The surface this nanobody covers on bacterial large ribosomal subunit protein uL23 takes in a short helix near the start of the chain and the loop at its far end. It mixes acidic glutamates with nonpolar side chains, including the protein's terminal phenylalanine.

Target sequence: MDSSYVIKKPLLTEKSTVEMETGRYSFEVDRRASKTDIKEAVEALYGVKVEGVQTQVRKERERRTRFGYVKPSPTKKAIVRLREGDVIELF

Starting nanobody: QVQLVESGGGLVQAGGSLRLSCAASGFTDSINTMAWFRRAPGKEREFVAAIRWSSGSTYYADSVKGRFTISRDHAKNTVSLQMNSLRPEDTAVYYCAAITLTRDSRGRRRYKMYWGQGTRVTVSA

This is the structural model for those sequences.
């Protein structure tokens, strides 16, 4: 998969920001992307070495409307762990 | 000793504006980024906005784009958040955060996160 389509955006929450202190970075990724795709994309985009990747497919909460339920598209989250000493400047 | 002091919180009617400020002091490492987070009642803190200290590049949560503007003042070592078109869902305690990039004894880069005490913003309907 082309690296430019794998990484959608960094996820910037309190938890993900604190995790940067331990070399862990969270991204929204293409839901079809494998762990290998994600590792290669992050290494290519940021010039870092990835030691691990964890992924989660997250389904958003359905919202009830008077016409039925609205279900947003699923998202995929990746947490990449970098080699000690490597950083990604997300800001 | 490191301190981040927020100010500017208060009560405002929906559609109104408010400006938050955060003064940073006591940092021995270079500040890489300053940010604002917020915690609404019963919720976890969420990202609002960030600004790269050196370049002035900005980032915003989708929920505040077009309404909030983050800015920096190098001379006063402060970051500000201009909040316009406020909505009741913007009600939260707003926290200033600083991210430093330091080096350990082996020269390896490390991020360090610092938090202020928060300033309360209440937006009435």
């Amino acid at each position: 998969m082309d690296s430019s389509y794998v990484i959608k955006k960094p996820l910037l929450t309190e938890k993900s920001t604190v995790e940067m202190e331990t070399g862990r970075y969270s991204f929204e990724v293409d839901r079809r992307a494998s762990k290998t795709d994600i590792k290669e994309a992050v290494e290519a985009l940021y010039g870092v070495k990835v030691e691990g990747v964890q992924t989660q497919v997250r389904k958003e909460r359905e919202r009830r409307t008077r016409f039925g339920y609205v279900k947003p598209s699923p998202t995929k989250k990746a947490i990449v762990r970098l080699r000690e000493g490597d950083v990604i400047e997300l800001f | 000793q490191v301190q981040l002091v927020e100010s500017g919180g208060g009560l405002v009617q929906a559609g109104g504006s408010l400006r938050l400020s955060c003064a940073a002091s006591g940092f021995t490492d270079s500040i890489n980024t300053m940010a604002w987070f917020r915690r609404a009642p019963g919720k976890e803190r969420e990202f609002v906005a960030a600004i790269r200290w050196s370049s002035g590049s900005t980032y915003y949560a989708d929920s505040v784009k077009g309404r909030f503007t983050i800015s920096r003042d190098h001379a006063k070592n402060t970051v500000s958040l201009q909040m316009n078109s406020l909505r009741p869902e913007d009600t939260a305690v707003y926290y200033c955060a600083a991210i430093t990039l330091t080096r350990d004894s082996r020269g390896r880069r490390r991020y360090k996160m610092y938090w202020g005490q928060g300033t309360r913003v209440t937006v009435s309907a």

At the outset, the binder's framework meets target Leu12, Glu14 and Thr17. Its CDR1 and CDR2 loops gather around target Phe91, while CDR3 spans the helix and the terminal loop. Numbering is sequential along each chain, and every swap is in the binder.

Nothing here is measured: both the structures and the effects on binding are a model's predictions. Each variant is built on and compared with the current lead, initially the starting nanobody.

## Positions 33 and 99

What happens on changing threonine 33 to asparagine and isoleucine 99 to valine?

Result: Predicted binding is about the same, so the current lead stays. Both positions still touch target Phe91. Asn33 adds a hydrogen bond to its backbone, but binder Phe47 loses contact with that residue, perhaps offsetting the gain.

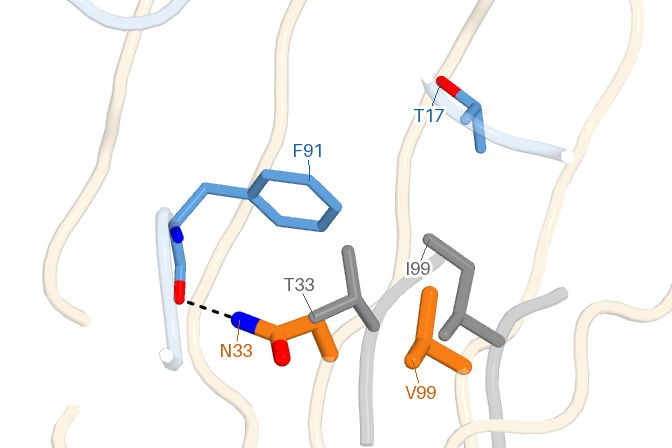
Threonine 33 to asparagine and isoleucine 99 to valine near Thr17 and Phe91, with old side chains gray, new ones orange and target residues blue. Here and below, any dashes link polar atoms that lie close in one sampled model; only those that persist from model to model count as bonds in the text.

## Proline at 101

How does leucine 101 to proline fare in CDR3?

Result: It comes out behind in the prediction. Leucine only grazes target Val87 and Glu89. Proline restricts the backbone and may disturb the loop, but the modelled pose is too uncertain to tell.

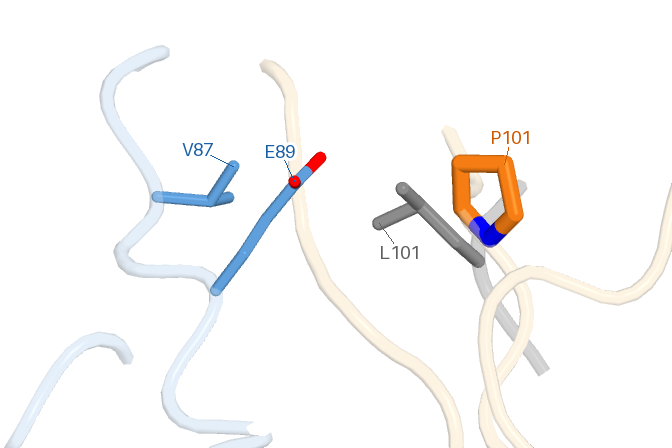
Leucine 101 to proline, with target Val87 and Glu89.

## Isoleucine at 101

What about leucine 101 to isoleucine?

Result: The prediction is essentially level. Isoleucine rests more fully against target Glu89, with no evident benefit, and leucine stays.

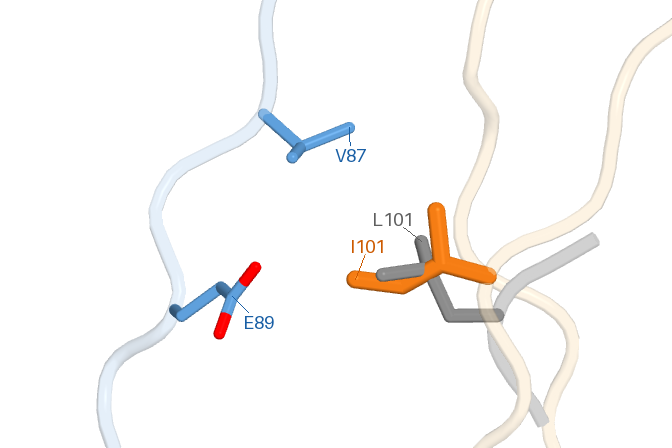
Leucine 101 to isoleucine, with target Val87 and Glu89.

## Positions 33 and 111

What comes of pairing threonine 33 to phenylalanine with tyrosine 111 to isoleucine?

Result: Predicted binding is stronger, and this becomes the current lead. Phe33 keeps the contact with target Phe91 and also reaches Met20. Ile111 gives up target Tyr25 and a hydrogen bond to the Ile88 backbone, but retains Met20 and adds Glu21 and Val87. Better nonpolar packing around Met20 may explain the gain, though the credit belongs to the pair.

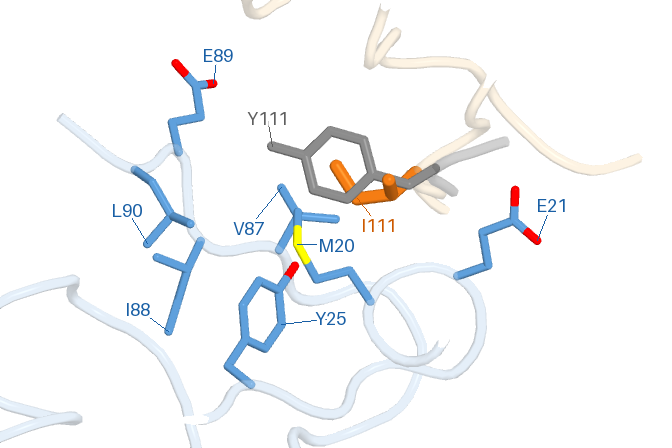
Tyrosine 111 to isoleucine, with target residues including Met20, Tyr25 and Val87.

## Position 112

Does changing lysine 112 to tyrosine in CDR3 matter?

Result: The swap is computed to be unfavorable. Either side chain only brushes target Glu21, and a like-charge approach between binder Asp104 and target Glu84 disappears, so the contacts do not explain the loss.

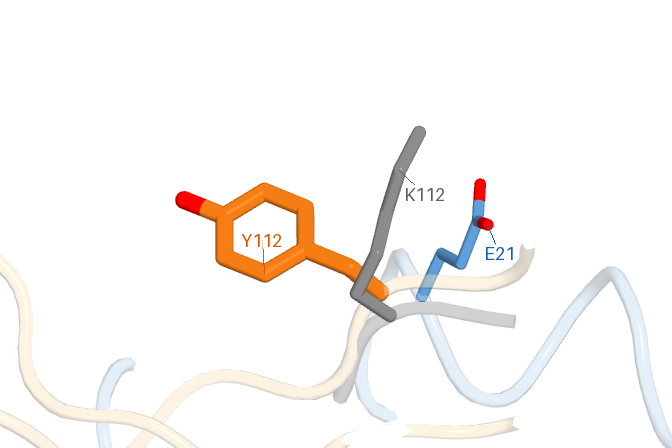
Lysine 112 to tyrosine beside target Glu21.

## Positions 52 and 110

How do arginine 52 to tryptophan in CDR2 and arginine 110 to phenylalanine in CDR3 fare?

Result: Predicted binding is weaker. Trp52 lies along target Glu89, Leu90 and Phe91, without arginine's backbone hydrogen bonds or its salt bridge to Glu89. Phe110 forfeits a salt bridge to target Glu84. Lost charge pairing may contribute, but neither swap is isolated.

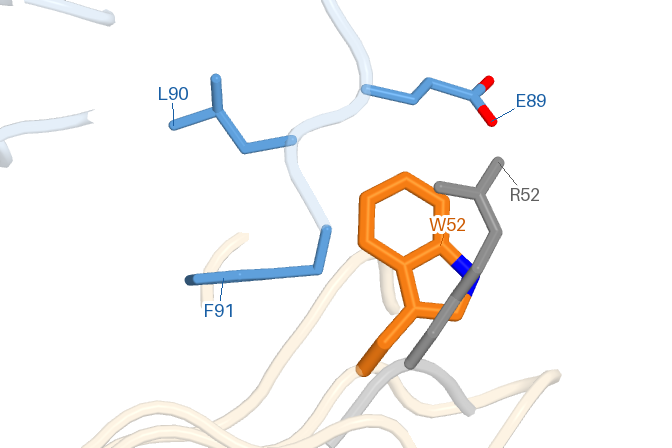
Arginine 52 to tryptophan, with target Glu89, Leu90 and Phe91.

## Positions 50 and 110

What follows from alanine 50 to threonine plus arginine 110 to lysine?

Result: This variant falls behind in the prediction. Position 50 touches target Phe91 either way. Lys110 stays positive yet loses the salt bridge to target Glu84, so arginine's reach may matter, although threonine could also be responsible.

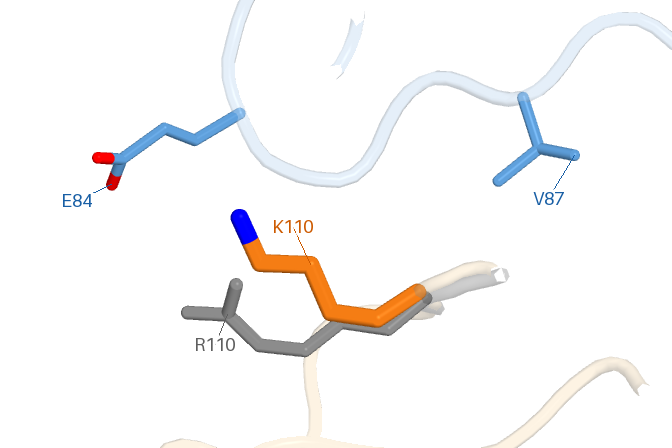
Arginine 110 to lysine near target Glu84 and Val87.

## Positions 52 and 59

What is the effect of arginine 52 to glycine with tyrosine 59 to isoleucine, both in CDR2?

Result: Predicted binding is far stronger, and both swaps join the current lead. Ile59 meets target Leu12 and Phe91, as tyrosine does. Gly52 surrenders the salt bridge to target Glu89 and hydrogen bonds to the Glu89 and Leu90 backbone. These contacts do not explain the gain; possibly smaller side chains give the target's tail room to settle.

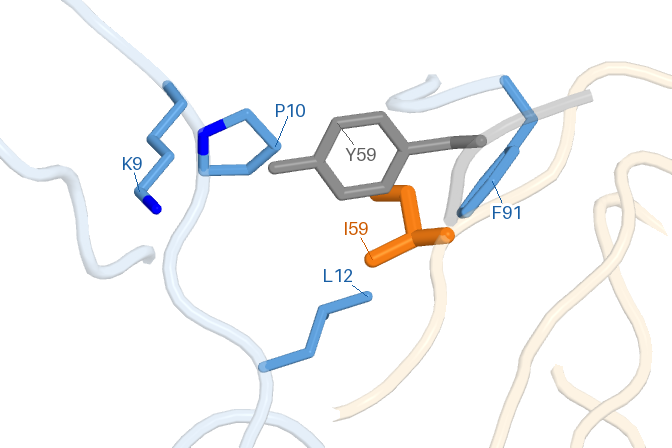
Tyrosine 59 to isoleucine, with target Lys9, Pro10, Leu12 and Phe91.

## Positions 109 and 112

Where do arginine 109 to glutamate and lysine 112 to arginine leave the design?

Result: It comes out far behind in the prediction. Glu109 gains a backbone hydrogen bond with target Gly85 but loses the salt bridge to Glu89, while position 112 remains peripheral. Placing a negative charge beside an acidic loop is a plausible cause.

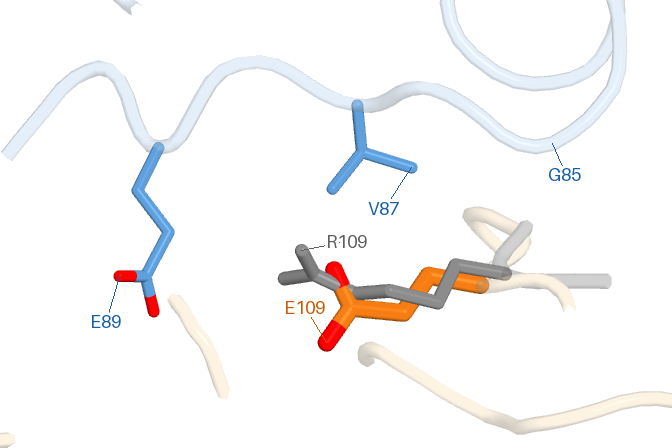
Arginine 109 to glutamate, with target Gly85, Val87 and Glu89.

## Valine at 113

How does methionine 113 to valine fare in CDR3?

Result: The swap is computed to be favorable and enters the current lead. Valine lets go of target Val18 but keeps Thr17, Glu21 and the backbone hydrogen bond to Glu21. Elsewhere, binder Asn32 gains a hydrogen bond to the backbone of target Phe91. A compact side chain may fit the helix more comfortably.

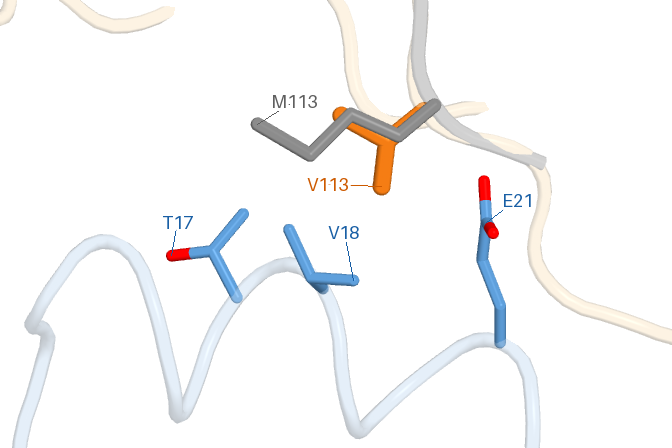
Methionine 113 to valine beside target Thr17, Val18 and Glu21.

## Positions 33 and 109

What happens with phenylalanine 33 to alanine and arginine 109 to asparagine?

Result: Predicted binding weakens. Ala33 cannot reach target Met20, Asn109 lacks the salt bridge to target Glu89, and binder Asn32 loses its hydrogen bonds to the backbone of target Leu90 and Phe91. Any of these could contribute.

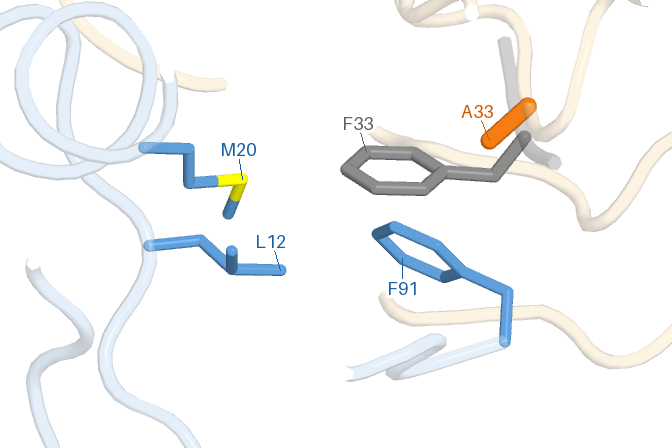
Phenylalanine 33 to alanine, with target Leu12, Met20 and Phe91.

## Positions 32 and 59

What about asparagine 32 to glutamine alongside isoleucine 59 to methionine?

Result: Predicted binding hardly changes, and neither swap is kept. Gln32 drops the hydrogen bonds to the target's tail, and binder Arg109 loses its salt bridge. Met59 extends to target Pro10, which may compensate.

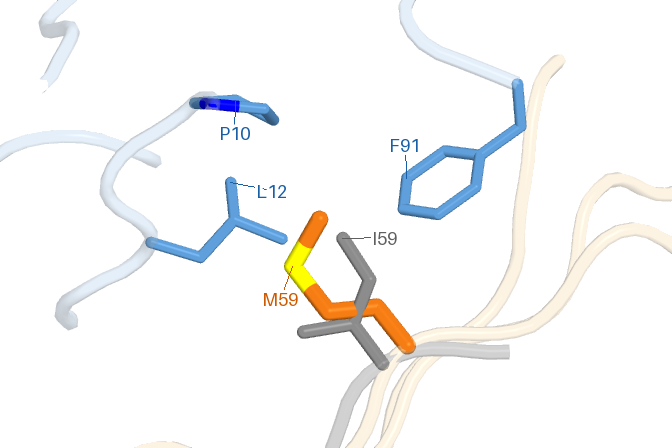
Isoleucine 59 to methionine near target Pro10, Leu12 and Phe91.

## Arginine at 113

What does valine 113 to arginine do?

Result: Predicted binding is far weaker. Arginine keeps the backbone hydrogen bond and, like methionine, reaches target Val18, while binder Phe37 loses target Thr17. A long, charged side chain may crowd this spot, despite the target's acidic Glu21 nearby.

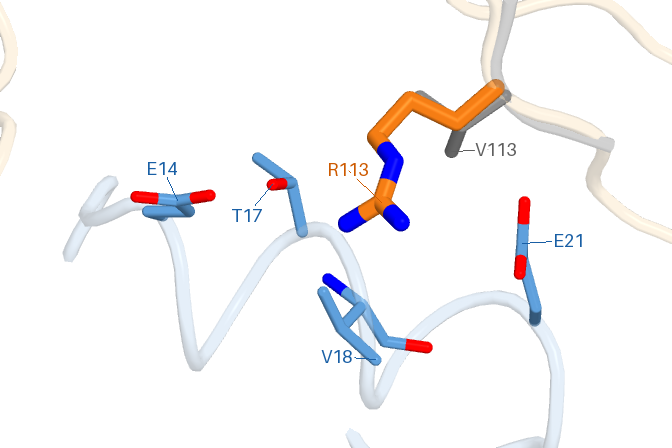
Valine 113 to arginine, with target Glu14, Thr17, Val18 and Glu21.

## Positions 52 and 109

How does glycine 52 to arginine combine with arginine 109 to tyrosine?

Result: The pair is computed to be strongly unfavorable. Arg52 regains its salt bridge to target Glu89 as position 109 loses its own, and binder Asn32 disengages from the tail. This fits the idea that bulk at 52 gets in the way, though Tyr109 may share the blame.

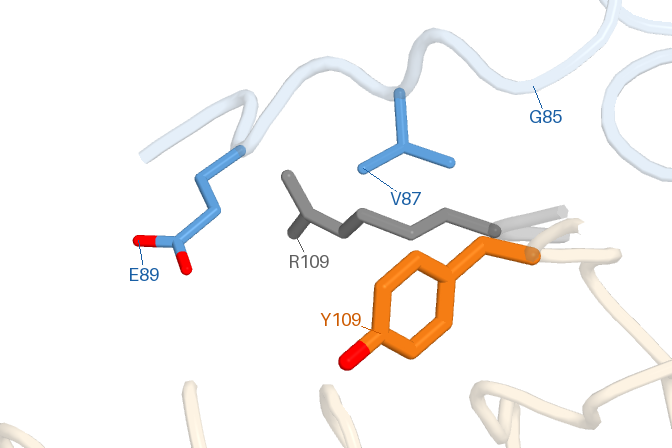
Arginine 109 to tyrosine near target Gly85, Val87 and Glu89.

## Positions 33 and 112

What comes of phenylalanine 33 to valine with lysine 112 to arginine?

Result: The variant trails in the prediction. Valine retains target Phe91 but misses Met20, and binder Asn32 loses its hydrogen bonds to the tail. Arg112 hardly meets the target, making position 33 the likelier cause.

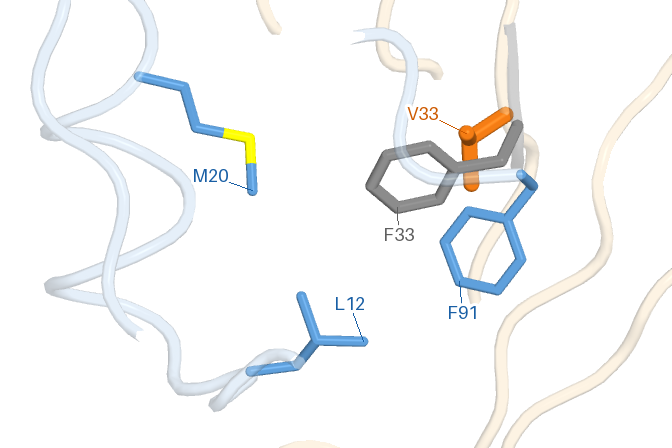
Phenylalanine 33 to valine, with target Leu12, Met20 and Phe91.

## Positions 33 and 99 revisited

How do phenylalanine 33 to glutamate and isoleucine 99 to valine fare?

Result: Together they are computed to be unfavorable. Glu33 loses target Met20, and binder Asn32 releases the tail. Val99 shifts from target Thr17 to Met20, apparently without making up for the missing ring.

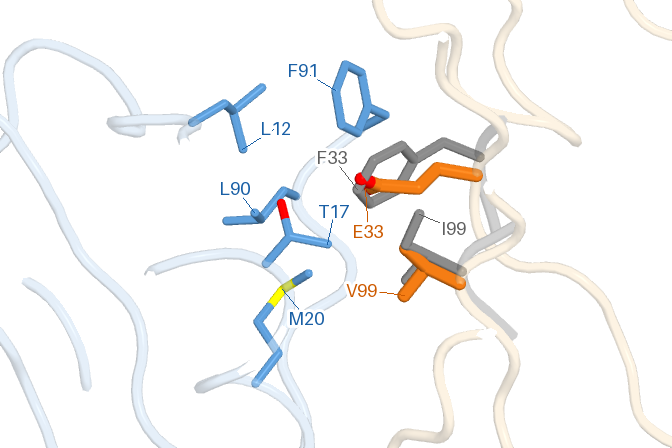
Phenylalanine 33 to glutamate and isoleucine 99 to valine, with target residues including Thr17, Met20 and Phe91.

## Position 59

Does isoleucine 59 to valine make a difference?

Result: The prediction is roughly a tie, so isoleucine stays. The shorter valine keeps target Phe91 and loses Leu12, suggesting that this particular contact is dispensable.

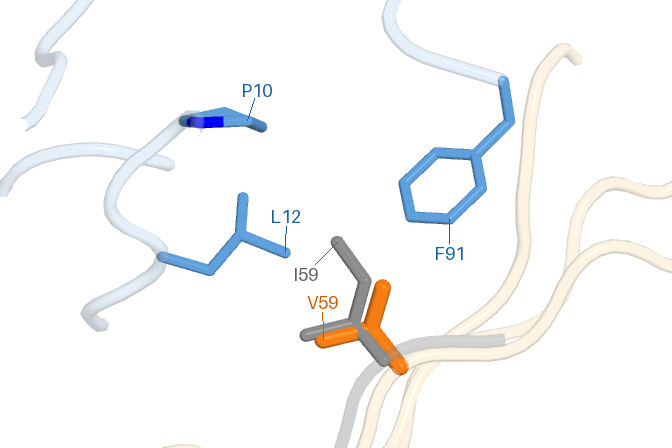
Isoleucine 59 to valine near target Pro10, Leu12 and Phe91.

## Positions 33 and 111 revisited

What follows from phenylalanine 33 to serine and isoleucine 111 to tyrosine?

Result: Predicted binding is weaker. Tyr111 recovers target Tyr25 and the hydrogen bond to the Ile88 backbone. However, Ser33 misses target Met20 and binder Asn32 leaves the tail, losses that may outweigh the recovery.

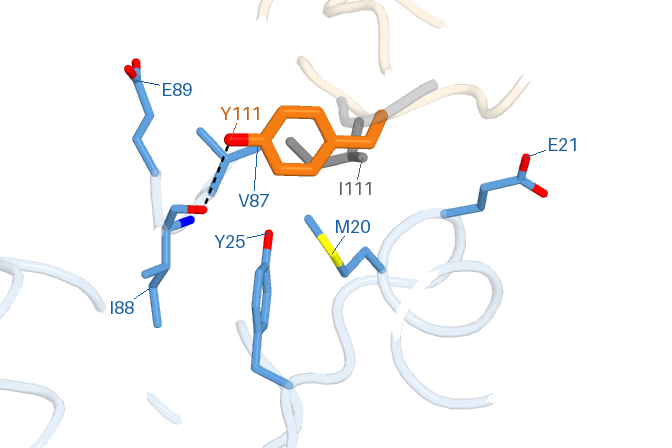
Isoleucine 111 to tyrosine, with target residues including Met20, Tyr25 and Ile88.

## Position 111

What happens on changing isoleucine 111 to aspartate?

Result: It comes out behind in the prediction. Aspartate forms a hydrogen bond with target Tyr25 but loses Val87, and binder Asn32 loses its hold on the tail. Tucking a charge beside the target's nonpolar Met20 is probably costly.

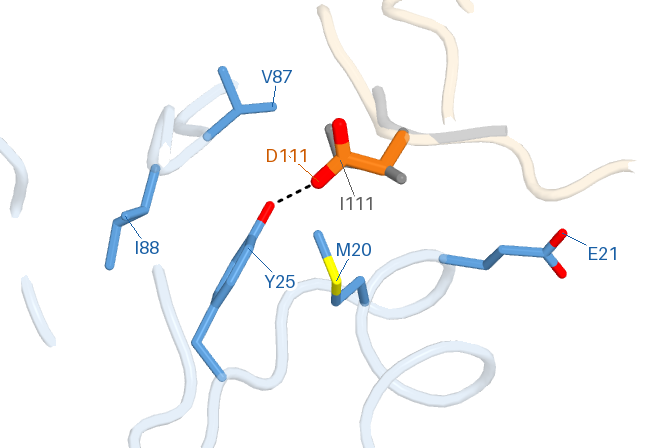
Isoleucine 111 to aspartate, with target residues including Met20, Tyr25 and Val87.

## What the predictions favor

The best design overall combines threonine 33 to phenylalanine, arginine 52 to glycine, tyrosine 59 to isoleucine, tyrosine 111 to isoleucine and methionine 113 to valine. Its predicted binding is far stronger than the starting nanobody's, and its interface is modelled with confidence.

Final sequence: QVQLVESGGGLVQAGGSLRLSCAASGFTDSINFMAWFRRAPGKEREFVAAIGWSSGSTIYADSVKGRFTISRDHAKNTVSLQMNSLRPEDTAVYYCAAITLTRDSRGRRRIKVYWGQGTRVTVSA

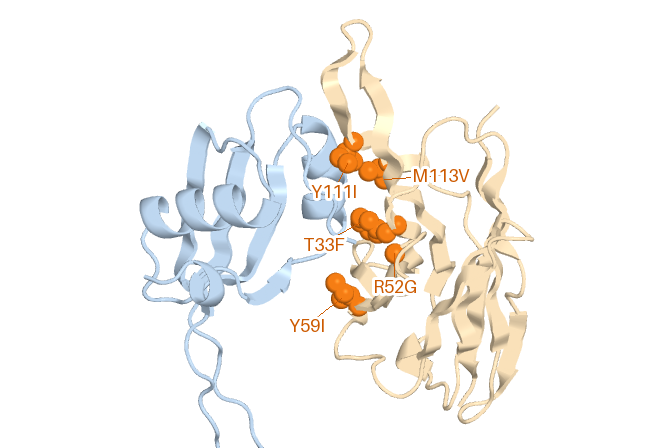
The whole final complex, with the target pale blue, the binder pale orange and side chains that differ from the start as orange spheres.

The predictions favor a nonpolar center. Binder Phe33 bridges target Met20 and Phe91, Ile111 covers target Met20 and Val87, and a compact Val113 sits against the helix. In CDR2, they favor glycine at 52 paired with an aliphatic side chain at 59, where isoleucine and valine do about equally well.

Around that center, binder Arg45, Arg108 and Arg109 pair with target Glu14, Glu84 and Glu89, respectively. Framework Phe37, Phe47 and Trp115 add packing, though no swap tests them. Binder Asn32 forms hydrogen bonds to the tail's backbone, but one variant loses these and stays level.

The clearest things to avoid in the binder are arginine at 113, aspartate at 111, proline at 101 and tyrosine at 112. Paired swaps also argue against shrinking Phe33, restoring bulk at 52, or replacing Arg109 or Arg110. On this surface, the predictions appear to reward a comfortable fit more than an extra polar contact.